The target was a DUF5069 domain-containing protein.

Target sequence: MIPFDSATTESSVFGPPDEGPNSKHIMSSINAPDLNTGFPRSPRETIGGYVVAARTLDKCRAEIAGTAGEYHYDCPLDQMFLEFVGISSSDFKEFVATGADDEAVAKWLSENGKQHSKEEIVLWNNDLRYKRISEMPTNLQVFLEDYIAEFIPKDKVVYHWFDVYDYEEGRL

Starting binder sequence: MSEEIKEVAKKLWELQYKNFKKIGRSAPDYLAPFNTSNGLESLDVAKKFIRASKDLEEYYFKDDEEYKELLEKLIKLVKEEEQ

Co-folded model of the target and the binder:
Amino acid sequence: MIPFDSATTESSVFGPPDEGPNSKHIMSSINAPDLNTGFPRSPRETIGGYVVAARTLDKCRAEIAGTAGEYHYDCPLDQMFLEFVGISSSDFKEFVATGADDEAVAKWLSENGKQHSKEEIVLWNNDLRYKRISEMPTNLQVFLEDYIAEFIPKDKVVYHWFDVYDYEEGRL
Amino acid sequence: MSEEIKEVAKKLWELQYKNFKKIGRSAPDYLAPFNTSNGLESLDVAKKFIRASKDLEEYYFKDDEEYKELLEKLIKLVKEEEQ
């Protein structure tokens, strides 16, 4: 897990009697990103040592909270991660719905997922995070040529598949 | 995996490609099955592509009859080959 220097205001005991609009405090009980206005984390960012996992978790939380916008949980990228760890999309969502934080999710993955060695995880991560566009099927390379020209500034070097996500979402 | 499966999958993929602006920012998340080292070279990858294509149909192509016909054909061909 990537550590955060989070000075996040811990929920105070003075929060419960919130008389605001009837749905606000219910939605805030799941700490979900608002993907109508923001982006899920990079597929490069890890939870429990797995690439993609942080992004899948963001989309899962947003789906539960109704703030997924144009993003969809249990898309093919998420399925690559879920299949590797041997966890169904419904079971993952069920656990996330308990309000588990990132650390609890990482622990839950290690306890309930396939028991991969560190070497297996590293090789799986590298197959994804170092996947070069030139290693992809030819028709997808052709597609990405047009996609990159449309959405990524011409002065950027786009080399890895995950670069497409990070440039488009403003992290690079 | 049969040549017909590959041909139908390619046609379906071409409809998705031509309309990727409709899919929006999540397009790279949906195209992930194409990013495997296998491409569309195995029945397992074809099944993943079918799953993705069903999701895209629900959200973006539910009034596209050509898309629906290609997807139905692909599903049938893959089921037949699994037998």
């Amino acid at each position: 897990m990537i550590p955060f220097d989070s000075a996040t205001t811990e929920s105070s005991v003075f929060g419960p009697p919130d008389e605001g609009p009837n749905s606000k405090h219910i939605m805030s009980s799941i700490n979900a990103p608002d993907l109508n206005t923001g982006f899920p984390r990079s597929p490069r960012e890890t939870i429990g040592g797995y690439v993609v996992a942080a992004r899948t978790l963001d989309k899962c939380r947003a789906e539960i909270a109704g703030t997924a916008g144009e993003y969809h949980y249990d898309c093919p990228l998420d399925q690559m991660f879920l299949e590797f760890v041997g966890i169904s999309s419904s079971d993952f969502k069920e656990f996330v719905a308990t309000g588990a934080d990132d650390e609890a999710v990482a622990k839950w993955l290690s306890e309930n997922g396939k028991q991969h060695s560190k070497e297996e995880i590293v090789l799986w991560n590298n197959d994804l995070r170092y996947k070069r566009i030139s290693e992809m099927p030819t028709n997808l390379q052709v597609f990405l040529e047009d996609y990159i020209a449309e959405f990524i500034p011409k002065d950027k070097v786009v080399y890895h598949w995950f670069d497409v996500y990070d440039y488009e979402e403003g992290r690079l | 995996m049969s040549e017909e499966i590959k041909e139908v999958a390619k046609k379906l993929w071409e409809l998705q490609y031509k309309n990727f602006k409709k899919i929006g920012r999540s397009a790279p998340d949906y195209l992930a099955p194409f990013n495997t080292s296998n491409g569309l070279e195995s029945l397992d990858v074809a099944k993943k592509f079918i799953r993705a294509s069903k999701d895209l149909e629900e959200y973006y192509f539910k009034d596209d009859e050509e898309y629906k016909e290609l997807l139905e054909k692909l599903i049938k061909l893959v089921k037949e080959e699994e037998q």

All structures and effects on binding described here came from computational prediction and are best read as plausible estimates, since none was measured.

## Trial 1: D29→M

The mutation D29→M, in binder helix 2, left computed binding essentially unchanged, so the starting design remained the parent sequence. The aspartate had formed salt bridges with target R55 and K59 and lain against C75 and L77. Methionine found no lasting partner, but the binder shifted and its F20 reached target D146 and E150, which may have compensated.

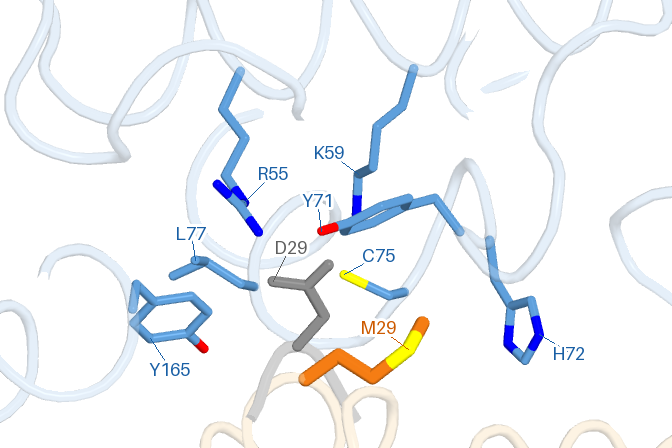
D29→M near target R55, K59 and L77, with the old side chain gray, the new one orange and target residues blue. These views use one predicted model apiece and draw its polar contacts as dashes; the text goes by what most predictions agree on, which may be fewer bonds.

## Trial 2: D29→S

With D29→S, computed binding fell sharply, and the binder could not be placed reliably. Lost charge alone seemed an insufficient explanation, since neutral methionine had been tolerated. Serine may have been too small to substitute in any other way.

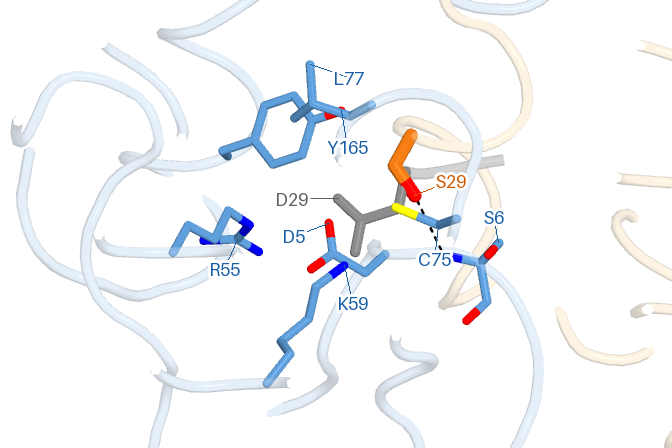
D29→S near target R55, K59, C75 and L77.

## Trial 3: K21→F

K21→F, in helix 1, was predicted to be harmless but offered no gain, and was not retained. The lysine's salt bridge with target E150 disappeared, and phenylalanine made no persistent contact, while binder D29 gained a hydrogen bond to target Y165. The ion pair therefore appeared dispensable.

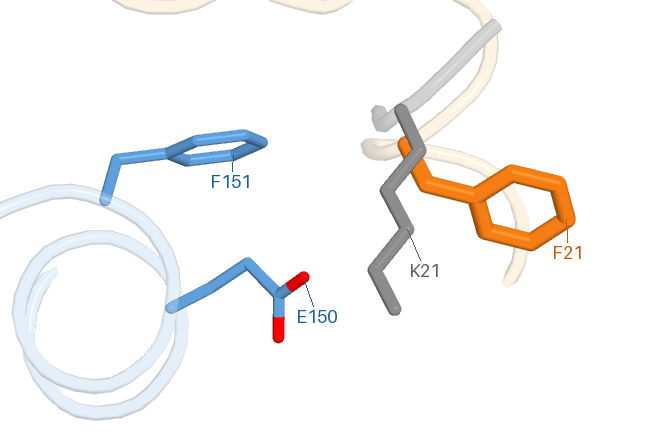
K21→F beside target E150 and F151.

## Trial 4: A32→V/R51→K

The double mutant A32→V/R51→K was expected to be a stronger binder and became the parent sequence. In helix 2, valine kept alanine's contacts with target P76, M80 and W161 and added L77, plausibly filling this hydrophobic patch more completely. In helix 3, lysine exchanged arginine's hydrogen bond to target Q79 for a salt bridge with D74. The backbone of binder L31 also gained a hydrogen bond to target W161. Neither mutation was tested alone, so their contributions could not be separated.

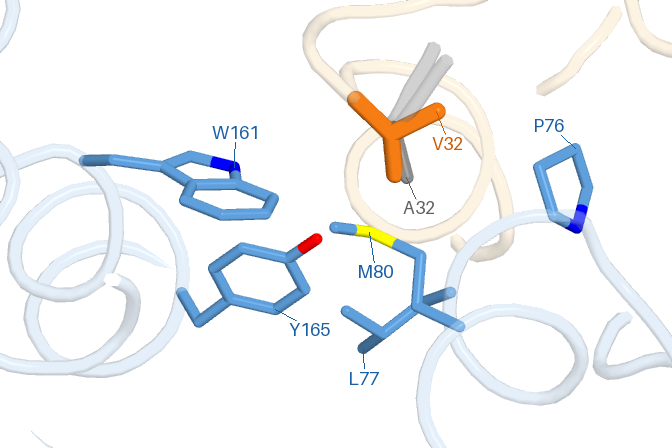
A32→V among target P76, L77, M80 and W161.

## Trial 5: L31→T

L31→T, in helix 2, was predicted to be very harmful. Leucine had rested against target L140, F143 and Y147, whereas the threonine variant had no dependable binding position. A short, polar, β-branched side chain was probably a poor match for this nonpolar surface and may also have disfavored the helix.

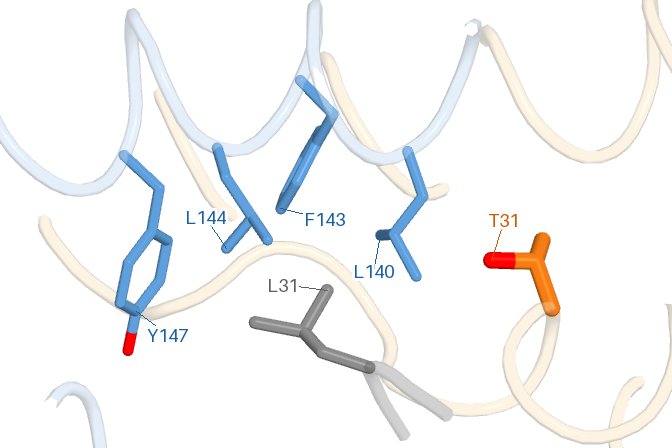
L31→T, overlaid on the parent's pose, near target L140, F143 and Y147.

## Trial 6: K48→Y

Computed binding dropped steeply with K48→Y, in helix 3. Tyrosine still touched target E83, but a neutral hydrogen bond replaced the salt bridge. Farther away, binder F34 lost contact with target M80, and binder S37 its hydrogen bond to target N139. Charge pairing may have mattered here, although the local change did not readily explain so large an effect.

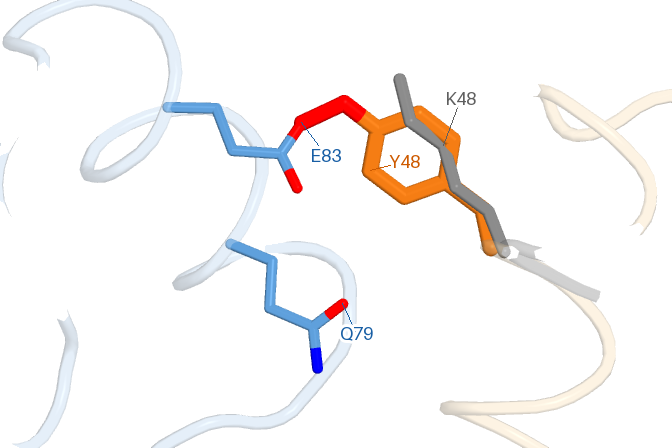
K48→Y beside target Q79 and E83.

## Trial 7: L31→A

L31→A was expected to give a weaker binder, though less severely than threonine had. Alanine preserved the backbone hydrogen bond to target W161 but lost leucine's contacts with L140, F143 and Y147. Both substitutions suggested a need for hydrophobic reach, with alanine perhaps costing less because it is nonpolar and suits a helix.

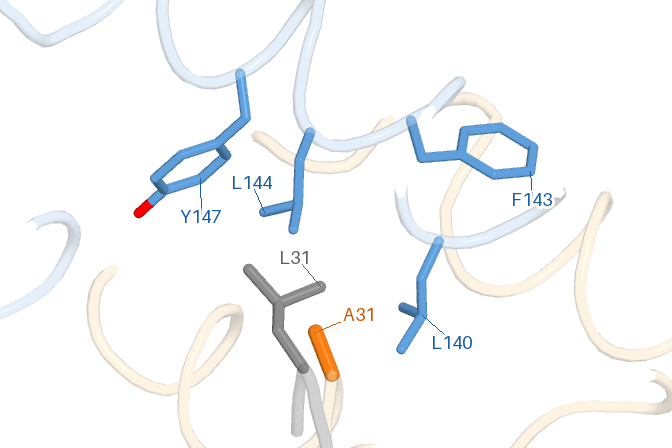
L31→A facing target L140, F143, L144 and Y147.

## Trial 8: V32→I

Computed binding went down with V32→I. Isoleucine met the same target residues as valine, namely P76, L77, M80 and W161, so the contacts did not explain the decline. Its extra carbon may have crowded a space that valine already filled.

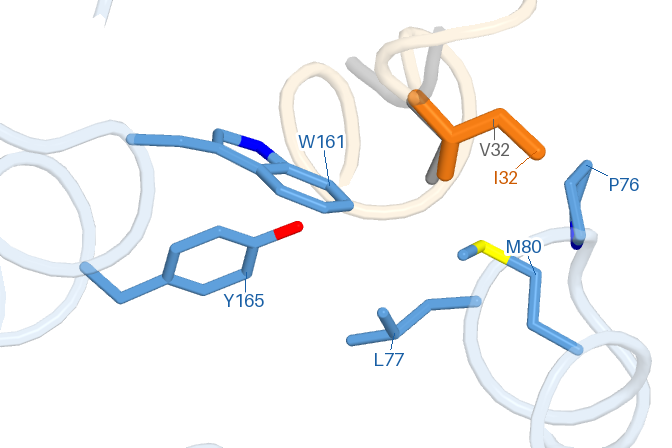
V32→I among target P76, L77, M80 and W161.

## Trial 9: P33→E

P33→E, in the loop after helix 2, was predicted to be strongly harmful. Proline had nestled against target M80, K131, M136 and W161, none of which glutamate engaged consistently. The hydrogen bond from the binder's L31 backbone to target W161 was also lost. The mutation probably loosened the loop while presenting a charge to a largely nonpolar patch.

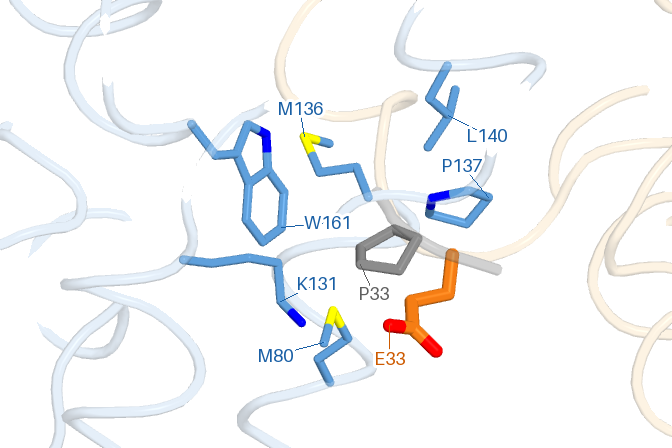
P33→E near target M80, K131, M136 and W161.

## Trial 10: Y17→H

Computed binding went up with Y17→H, in helix 1, and this variant became the parent sequence. Histidine stayed against target F143 but lacked tyrosine's hydrogen bond to D146. Elsewhere, binder K21 reached target F151, and binder S26 gained a hydrogen bond to the backbone of target H72. The smaller ring may have let the binder settle better, as its own contacts did not account for the gain.

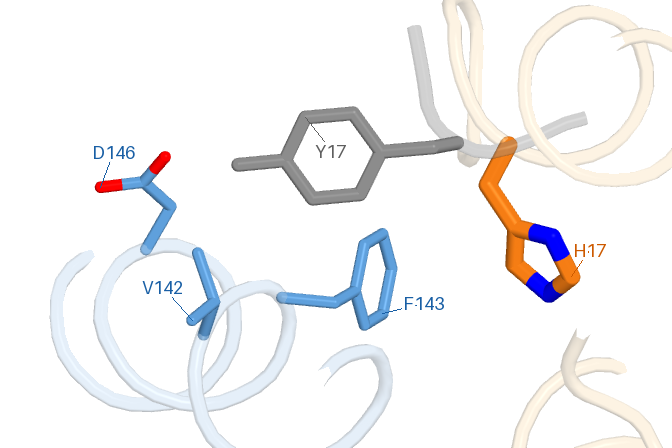
Y17→H beside target V142, F143 and D146.

## Trial 11: R25→E

The charge reversal R25→E, in helix 2, was expected to produce a far weaker binder, and no trustworthy complex emerged. Arginine had lain along target F39, E70 and Y71 and donated hydrogen bonds to the backbone of L35 and G38. Glutamate could not supply those bonds and may have been repelled by nearby acidic residues.

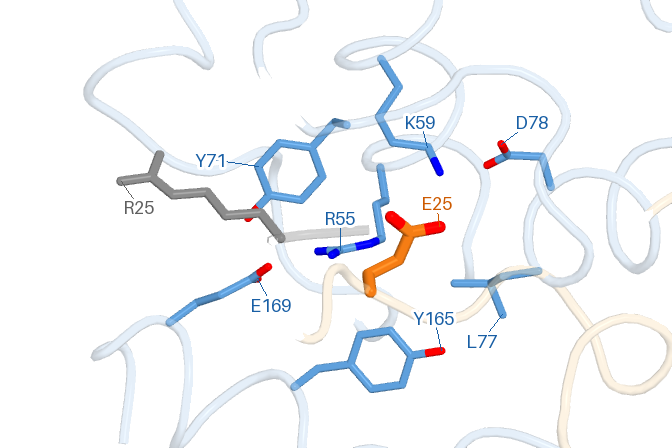
R25→E, overlaid on the parent's pose, near target R55, Y71, D78 and E169.

## Trial 12: V32→W

V32→W lowered computed binding drastically. Valine had sat among target P76, L77, M80 and W161, whereas tryptophan only grazed P76, P137 and L140, and binder L31 lost its backbone hydrogen bond to target W161. Together with the isoleucine result, this suggested a site with little room beyond valine.

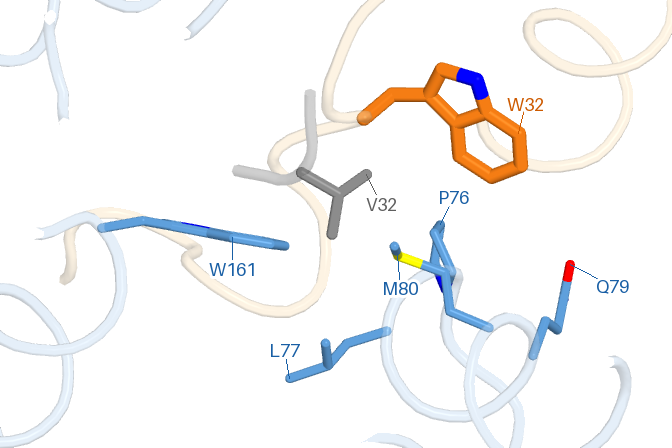
V32→W near target P76, L77, M80 and W161.

## Trial 13: P28→L

P28→L, in helix 2, was predicted to be helpful and was carried into the parent sequence. Proline had touched target Y165 and hydrogen-bonded to it through the backbone. Leucine gave up that bond but spanned Y147, V164 and Y165, probably covering this hydrophobic surface better. The binder also repositioned, bringing its H17 into a hydrogen bond with target D146, while its R25 lost the bonds to target L35 and G38.

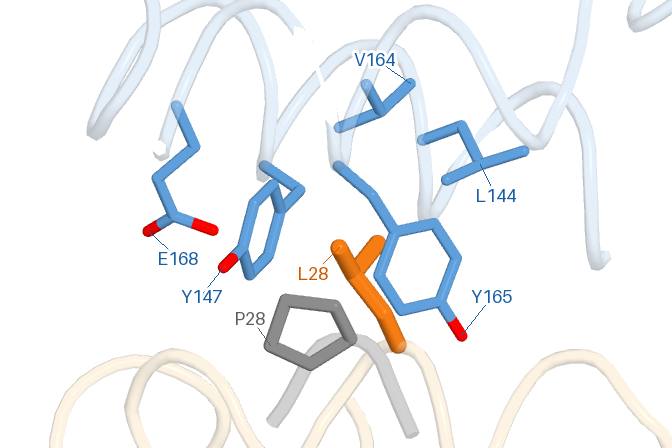
P28→L among target Y147, V164 and Y165.

## Trial 14: F20→L/L28→W

Combining F20→L and L28→W was expected to weaken binding. Tryptophan extended position 28 to target F143 and L144 and hydrogen-bonded to Y147. In helix 1, however, leucine retained only target F143 and Y147, surrendering phenylalanine's contacts with D146, E150 and F151, and binder H17 lost its bond to target D146. Either the diminished helix 1 surface or the bulk of tryptophan could have been responsible.

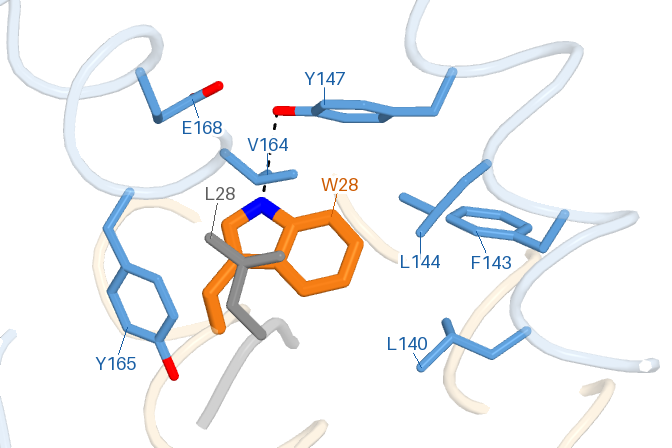
L28→W near target F143, L144, Y147 and Y165.

## Trial 15: Y59→R

Y59→R, in helix 3, made no appreciable difference to computed binding and was not kept. Arginine lay against target H72 as tyrosine had and added a hydrogen bond, suggesting that either side chain could cover this loop residue.

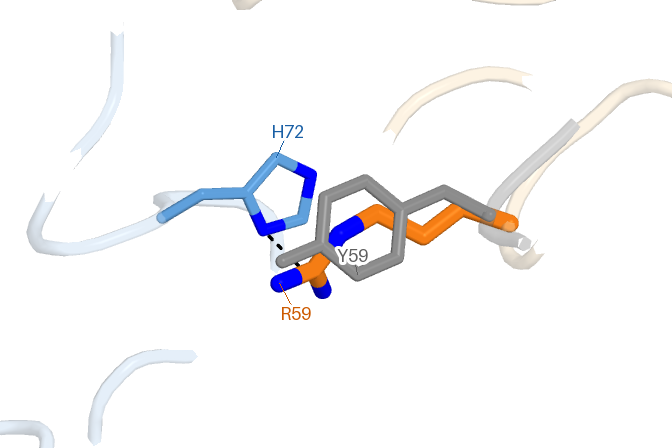
Y59→R beside target H72.

## What the predictions favored

The best design carried Y17→H/P28→L/A32→V/R51→K and was expected to be a much stronger binder than the starting sequence.

Final binder sequence: MSEEIKEVAKKLWELQHKNFKKIGRSALDYLVPFNTSNGLESLDVAKKFIKASKDLEEYYFKDDEEYKELLEKLIKLVKEEEQ

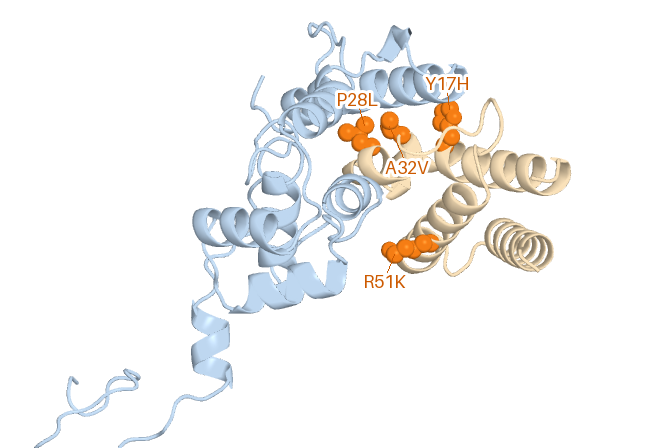
The final complex, with the target pale blue, the binder pale orange and side chains that differ from the start as orange spheres.

The predictions favored a closely fitted hydrophobic center in and just after binder helix 2: leucine at 28 against target Y147, V164 and Y165, leucine at 31 against F143, valine at 32 beside W161, and proline at 33 against P76 and M80. In helix 1, histidine was preferred to tyrosine at 17, and F20 covered target F143, Y147 and F151, although its contribution was never isolated.

Around this center, the favored design placed arginine at 25 against target Y71 and lysines at 48 and 51 opposite E83 and D74. Binder D29 paired with target K59 but had tolerated methionine, and positions 21 and 59 each accepted a very different residue. The predictions argued against shortening L31, enlarging V32, introducing glutamate at 25 or 33, and placing serine at 29 or tyrosine at 48.